# Substitutions in a nanobody against a DsrE family protein

The target was a DsrE family protein from Pseudomonadota: MGTAKTLVVLGRHDHTEAMRVAAGLTIFGHAVRLILMGGPVADTPENAVQAESLELADVEPETTVPDQGLPYLDTAALAAALATAEAVISL

The starting nanobody, numbered sequentially along its chain: DVQLVESGGGSVQAGGSLRLSCAASGKILEIYAMGWFRQAPGKEREGVAAGIAGIGITYYADSVKGRFTVSLDNAENTVYLQMNSLKPEDTALYYCAARALTRDSSGRPVADLYWGQGTQVTVSS

The two are predicted to dock like this:
């Protein structure tokens, strides 16, 4: 019996790669949270493809940037998300 | 559509080694991850090992860590599982899986989890 893990991916420096890695981590049925930080996600064709991939993998990205049309995490909510993670991957 | 073709299963004595491979074919836009699951008789299927494309992250079940090595060849859409120091407990049907973005018949992107049919590994004591 495999152990499902709660994983957090932080998109600090490379939003595109963070989205791609988050989608891939779902392969074993891990609970994956993707938290995009540092600024808005650039409006590029590549990012649109990765966003669609996340939707199909049932990963709804979250953000620490206000007013982006994504679920917003303030400082306390971010701390809570990190406290629940078995692993954090910062990209 | 996407097909996963496994090879390398067989019978070996305890302490031996086997190498599994699995190639993904079809209209594949991107492989996000490939990996291996196994199911022994009377047990639930469990994840064994996986590689995440692009950043070198690998995952291993605790029971195989240090003995099995997964590697992903992104250029060939192929995942390998090197199984060393095999034990009778490793006896199972081993399945390849891929998390991939593909195209449907209309040319539209589709993301899903794809499975092979499995290859038997039998380890005798």
């Amino acid at each position: 019996m495999g152990t499902a893990k709660t994983l957090v991916v932080l998109g600090r420096h490379d939003h595109t790669e963070a989205m791609r890695v988050a989608a891939g981590l779902t392969i074993f049925g891990h609970a994956v949270r993707l938290i995009l930080m540092g600024g808005p996600v650039a409006d590029t064709p590549e990012n649109a493809v990765q966003a669609e991939s996340l939707e199909l993998a049932d990963v709804e990205p979250e953000t620490t940037v206000p007013d982006q049309g994504l679920p917003y995490l303030d400082t306390a909510a971010l701390a809570a998300a990190l406290a629940t993670a078995e692993a954090v991957i910062s990209l | 559509d996407v097909q996963l073709v496994e090879s390398g299963g067989g019978s070996v004595q305890a302490g031996g080694s086997l190498r599994l491979s699995c190639a993904a074919s079809g209209k594949i836009l991107e492989i996000y991850a490939m990996g291996w699951f196994r199911q022994a008789p009377g047990k639930e299927r469990e994840g064994v090992a996986a590689g995440i494309a692009g950043i070198g992250i690998t995952y291993y079940a605790d029971s195989v860590k240090g003995r099995f090595t997964v590697s992903l060849d992104n250029a060939e859409n192929t995942v390998y599982l090197q199984m060393n120091s095999l034990k009778p407990e490793d006896t199972a049907l081993y399945y390849c899986a891929a998390r991939a973005l593909t195209r449907d018949s209309s040319g539209r992107p589709v993301a899903d989890l794809y499975w092979g049919q499995g290859t038997q590994v039998t380890v005798s004591s």

All structures and binding effects here are computed predictions that would need experimental confirmation.

## 1. L113K

L113, in the nanobody's CDR3, lay against target I27. The calculation rated lysine about equally, so leucine stayed. K113 kept the contact and hydrogen-bonded to the I27 backbone, its aliphatic stem probably standing in for leucine.

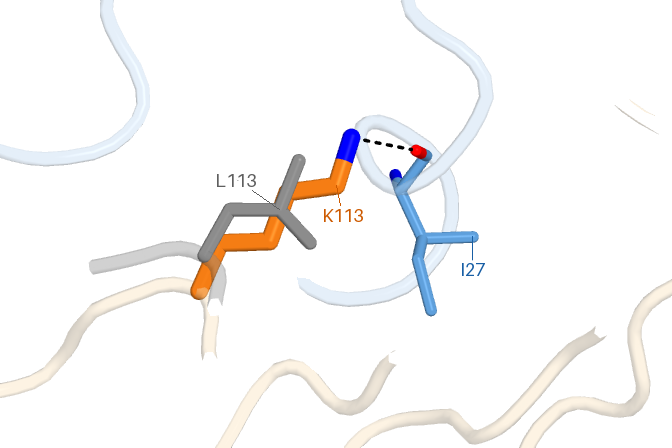
L113K beside target I27, with the old side chain gray, the new one orange and the target blue. The close-ups each come from a single predicted structure, whose polar contacts are dashed; the discussion ignores those that don't recur across predictions.

## 2. Y32H

In CDR1, Y32 rested on target R20, A23 and S53. Histidine made no appreciable difference and was not kept. It still touched R20 and A23 and hydrogen-bonded to S53, suggesting that a smaller polar ring could do the same job.

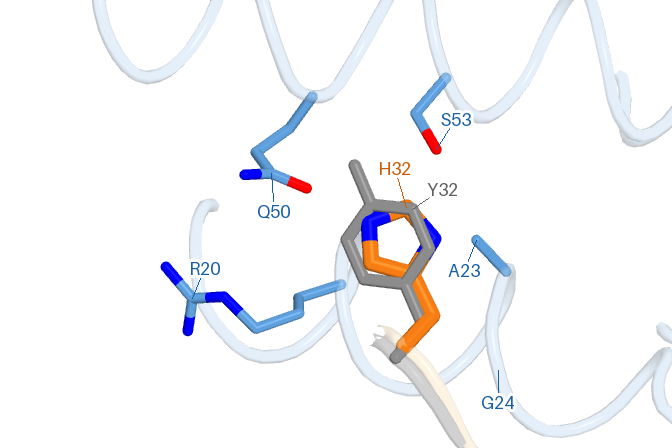
Y32H with target R20, A23, G24, Q50 and S53.

## 3. Y32K/G54K/L101I

This mutant replaced the same tyrosine, along with CDR2's G54, which grazed target E17, and CDR3's L101, which touched V49. The calculation disfavored it. No reliable binding mode emerged, so the cause was uncertain, though lysine near target R20 may have been repelled.

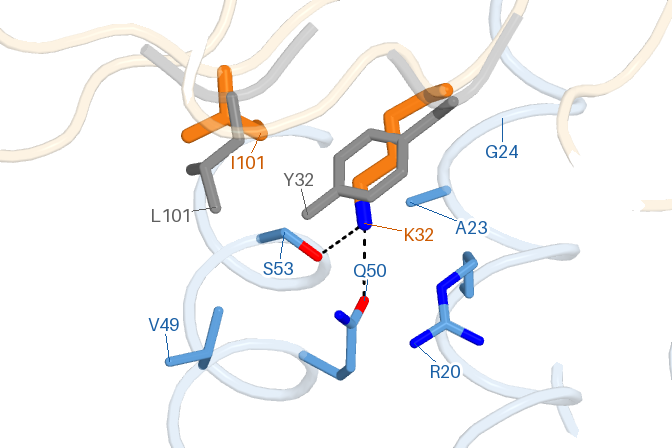
Y32K and L101I with target R20, A23, G24, V49, Q50 and S53.

## 4. Y32K/A50P/G54S

Y32 and G54 were changed again, now with A50, a CDR2 residue against target F28. The combination was strongly disfavored and could not be docked with confidence. Proline may have distorted the strand at position 50, but its effect was not isolated.

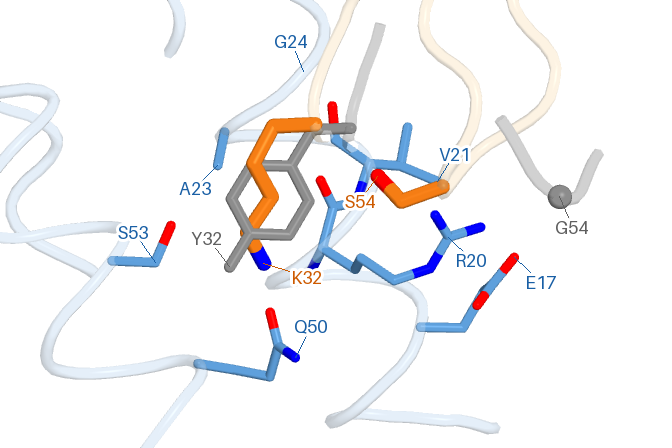
Y32K and G54S, overlaid on the earlier design's pose, with target E17, R20, V21, A23, G24, Q50 and S53.

## 5. G35N/I55K/R99K

G35 in CDR1 brushed target I27, I55 in CDR2 met V21, and R99 in CDR3 hydrogen-bonded to T26. Replacing them together was heavily disfavored, leaving the placement uncertain. Crowding at 35, charge beside a hydrophobic residue at 55 or shorter reach at 99 could each have contributed.

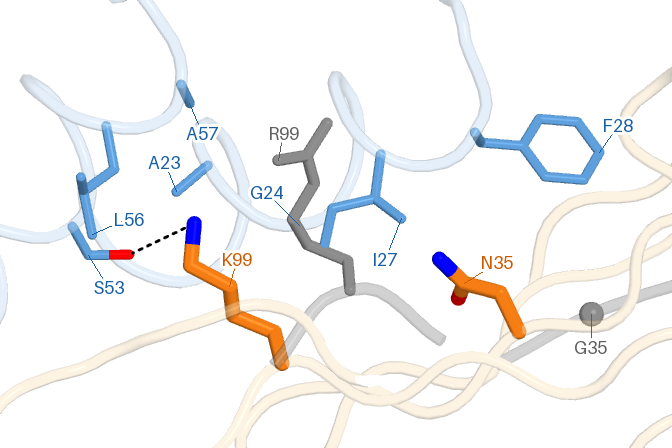
R99K and G35N with target A23, G24, I27, F28, S53, L56 and A57.

## 6. A50L

Here only A50, the methyl group against target F28, was enlarged. The calculation strongly disfavored leucine and found no convincing complex. There was probably too little room beside the phenyl ring, however well matched the hydrophobic chemistry.

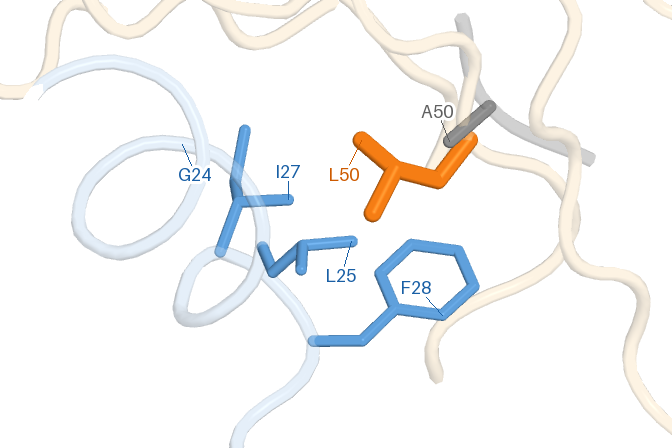
A50L with target G24, L25, I27 and F28.

## 7. L101S

L101 made a hydrophobic contact with target V49. Serine left the prediction essentially unchanged, and leucine remained. S101 had no persistent partner, and Y32 slipped off target A23, so the V49 contact appeared to be worth little.

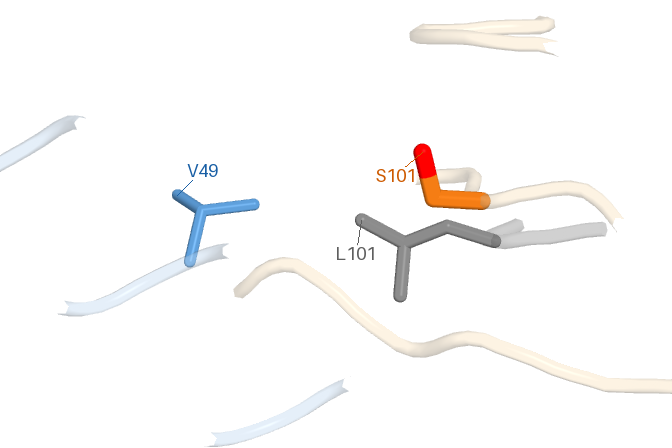
L101S beside target V49.

## 8. R99S

This substitution removed the arginine that hydrogen-bonded to target T26. It was sharply disfavored, with no dependable pose. As a lone change, it suggested that the long side chain and its guanidinium helped seat the nanobody on the helix.

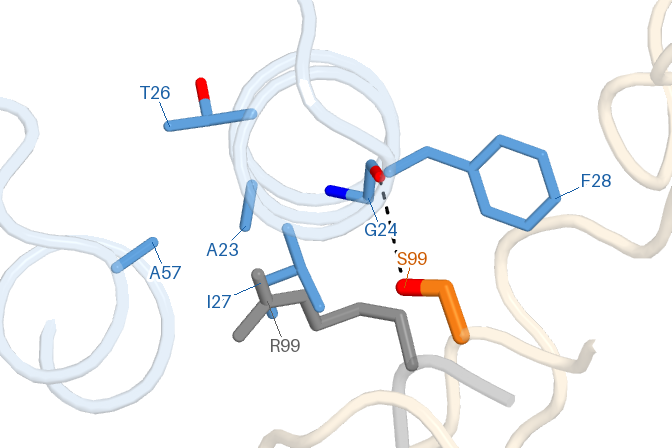
R99S with target A23, G24, T26, I27, F28 and A57.

## 9. A33S

A33 in CDR1 sat against target G24 and I27. Serine was favored by the calculation and entered the working design. It preserved both contacts and hydrogen-bonded to the G24 backbone, while framework F37 gained contact with I27. Glycine leaves the helix backbone accessible, which likely suited a small hydroxyl-bearing side chain.

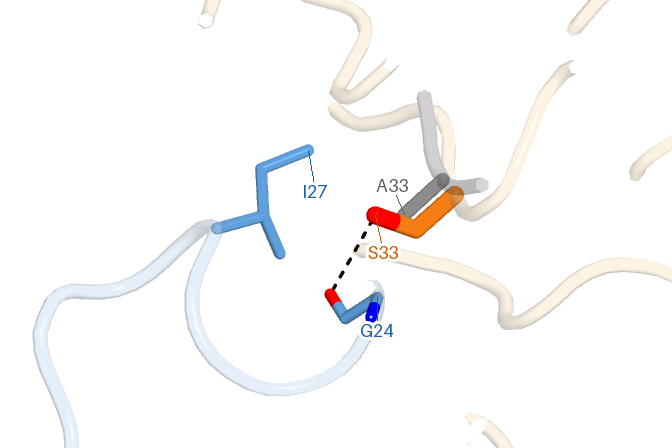
A33S with target G24 and I27.

## 10. P109L/D112E

In CDR3, P109 only skimmed target E52, and D112 had no lasting contact. The calculation favored the pair, and both were carried forward. L109 settled against E52, E112 stayed unengaged, and nanobody K65 no longer approached the like charge of target K5. Better packing at 109 was a plausible explanation, although the substitutions were not separated.

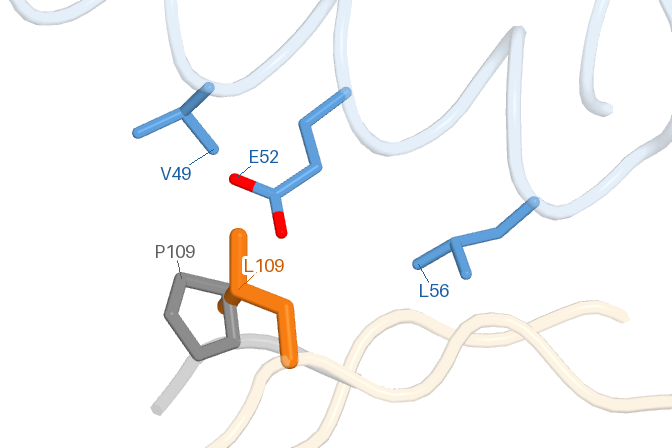
P109L with target V49, E52 and L56.

## 11. Y32V/I55V

In the working design, Y32 contacted target R20, A23 and S53 and hydrogen-bonded to Q50 and S53, while I55 touched V21. The double valine mutant was strongly disfavored. V55 still met V21, but V32 reached only A23. Losing the ring and its hydrogen bonds seemed the likelier cost, consistent with the tolerance of histidine.

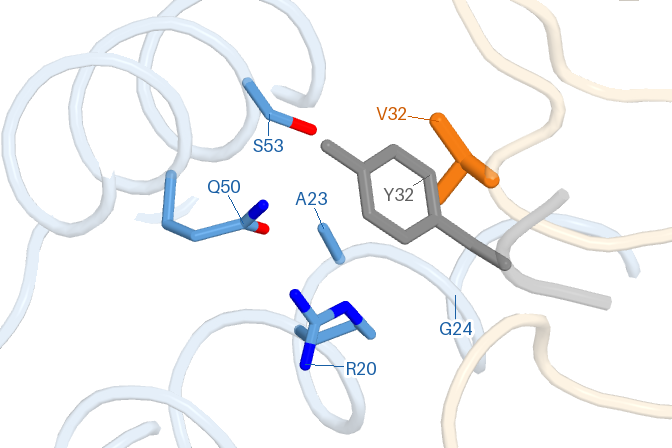
Y32V with target R20, A23, G24, Q50 and S53.

## 12. A111F

CDR3's A111 faced target S53 and L56. Phenylalanine was favored and joined the working design. Its ring extended to A23 and A57, apparently filling space between helices lined by these small residues. The backbone of nanobody A53 also gained a hydrogen bond to target R20, while CDR1's E30 gave up its salt bridge to that arginine.

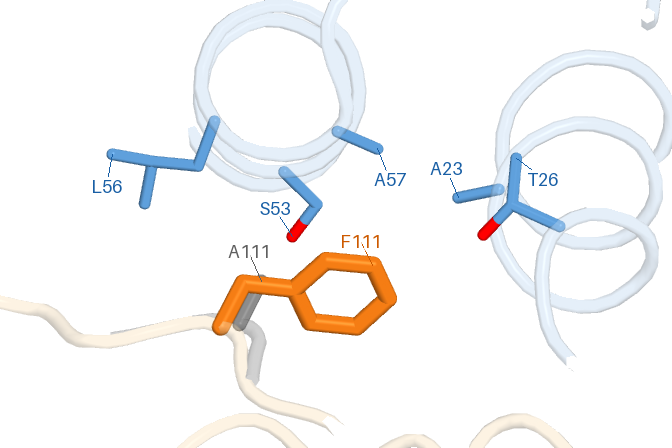
A111F with target A23, T26, S53, L56 and A57.

## 13. G54A/L101A

G54 now lay at the fringe of target R20, and L101 only lightly touched V49 and S53. The alanines were neither favored nor disfavored, and were not adopted. A54 leaned on R20 and the E30 salt bridge returned, but the A53 backbone hydrogen bond disappeared, perhaps an even trade. Position 101 again looked permissive.

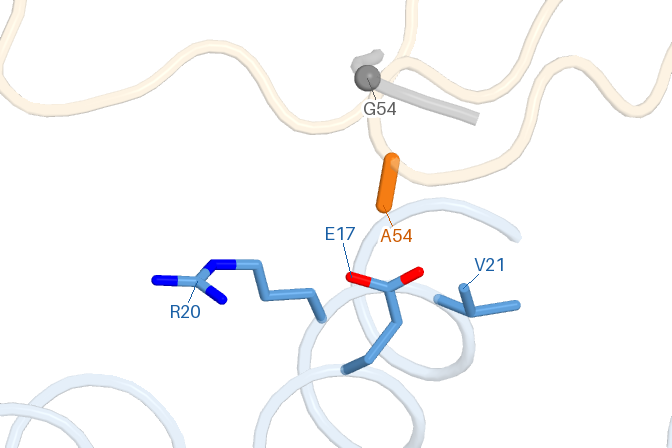
G54A with target E17, R20 and V21.

## 14. L109Y/V110L/F111A

Along CDR3, L109 touched target E52, V110 grazed L56, and F111 spanned A23, S53, L56 and A57. The calculation disfavored this mutant. Y109 added V49 and L110 remained marginal, while A111 lost A23 and A57. The extra contact at 109 probably could not repay the missing phenyl ring.

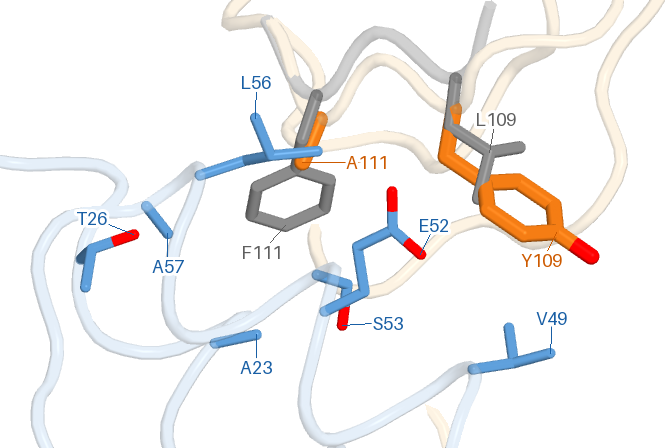
F111A and L109Y with target A23, T26, V49, E52, S53, L56 and A57.

## 15. E30G/S33Q/Y59F

E30 hydrogen-bonded to target Q50, and S33 to the G24 backbone; Y59 in CDR2 lay on F28 and H30, hydrogen-bonding to the latter. The mutant was disfavored by a wide margin. All these hydrogen bonds vanished, as did Y32's to S53, and F59 shifted to target L7 and L25. Glutamine may have been too long for the close approach at G24, but blame could not be apportioned.

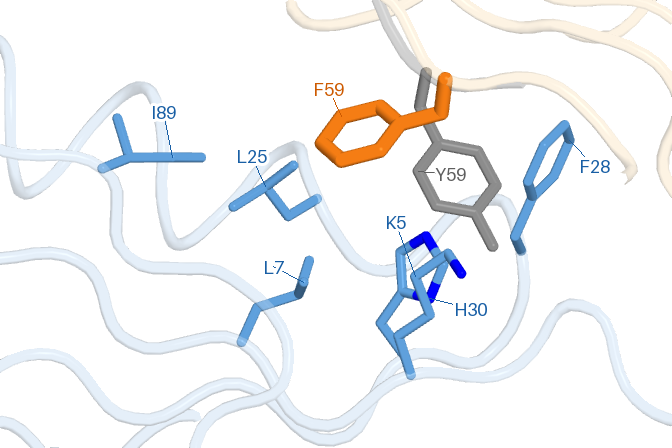
Y59F with target K5, L7, L25, F28, H30 and I89.

## 16. G56D/T58K/Y59G

Neither G56 nor T58 in CDR2 consistently touched the target, whereas Y59 engaged F28 and H30. This set was favored by the calculation and became part of the working design. D56 and K58 found no stable partners, G59 scarcely reached F28, and I55 lost target E17 and V21. The contacts did not explain the gain.

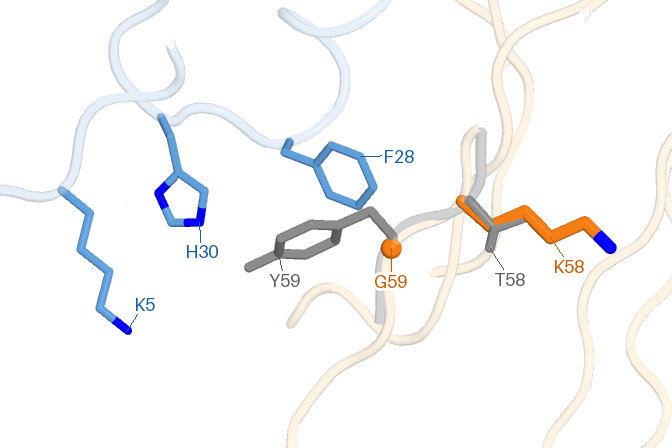
Y59G and T58K with target K5, F28 and H30.

## 17. I52V/L109P/F111A

CDR2's I52 covered target V21, G24 and L25; it was shortened while L109, on E52, and F111, between the helices, reverted to their starting residues. The calculation strongly disfavored the result. V52 traded G24 for F28, P109 disengaged, and A111 kept only S53 and L56. Thinner packing at several sites probably added up.

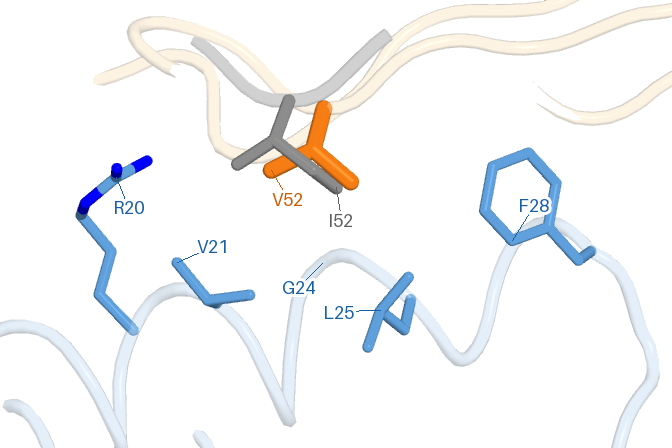
I52V with target R20, V21, G24, L25 and F28.

## 18. F111S

F111, against target A23, S53, L56 and A57, was now changed alone. Serine was disfavored, so phenylalanine stayed. S111 hydrogen-bonded to S53 and the E30 salt bridge re-formed, but contact with A23 and A57 was lost. This site appeared to need hydrophobic volume more than a polar partner.

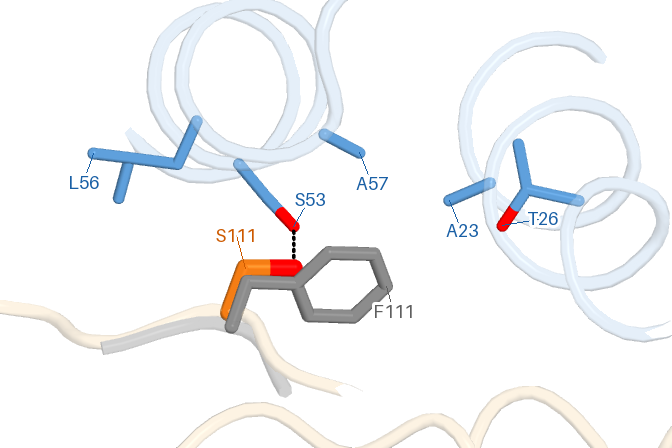
F111S with target A23, T26, S53, L56 and A57.

## The final design and what the target wants

The best design was mutant 16, carrying A33S/G56D/T58K/Y59G/P109L/A111F/D112E. The calculation favored it greatly over the start and predicted its interface with confidence.

Its sequence: DVQLVESGGGSVQAGGSLRLSCAASGKILEIYSMGWFRQAPGKEREGVAAGIAGIDIKGYADSVKGRFTVSLDNAENTVYLQMNSLKPEDTALYYCAARALTRDSSGRLVFELYWGQGTQVTVSS

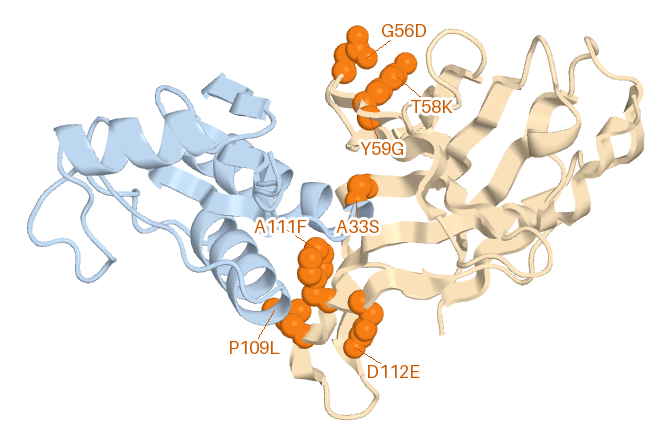
The final complex, with the target pale blue, the nanobody pale orange and side chains that differ from the start as orange spheres.

The predictions favored a binder fitted closely to the target's helical face from R20 to F28 and the neighboring Q50 to A57 stretch. The clearest preferences were a small hydrogen-bond donor at nanobody position 33 for the G24 backbone, arginine at 99 for T26, and a large hydrophobic ring at 111 among A23, S53, L56 and A57. A polar ring, tyrosine or histidine, suited position 32, and alanine suited the tight space at 50 beside F28.

Hydrophobic residues completed the modelled interface: nanobody I52 and I57 around target V21, F37 and L113 on I27, and L109 on E52, though their individual contributions were less certain. Position 101 tolerated small residues, 113 accepted lysine, and the tyrosine at 59 was dispensable alongside D56 and K58.

The predictions argued against bulk at 50, truncation at 99 or 111 and, on the evidence of combined substitutions only, lysine or valine at 32. Recovering the salt bridge between nanobody E30 and target R20 never compensated for losing the ring at 111.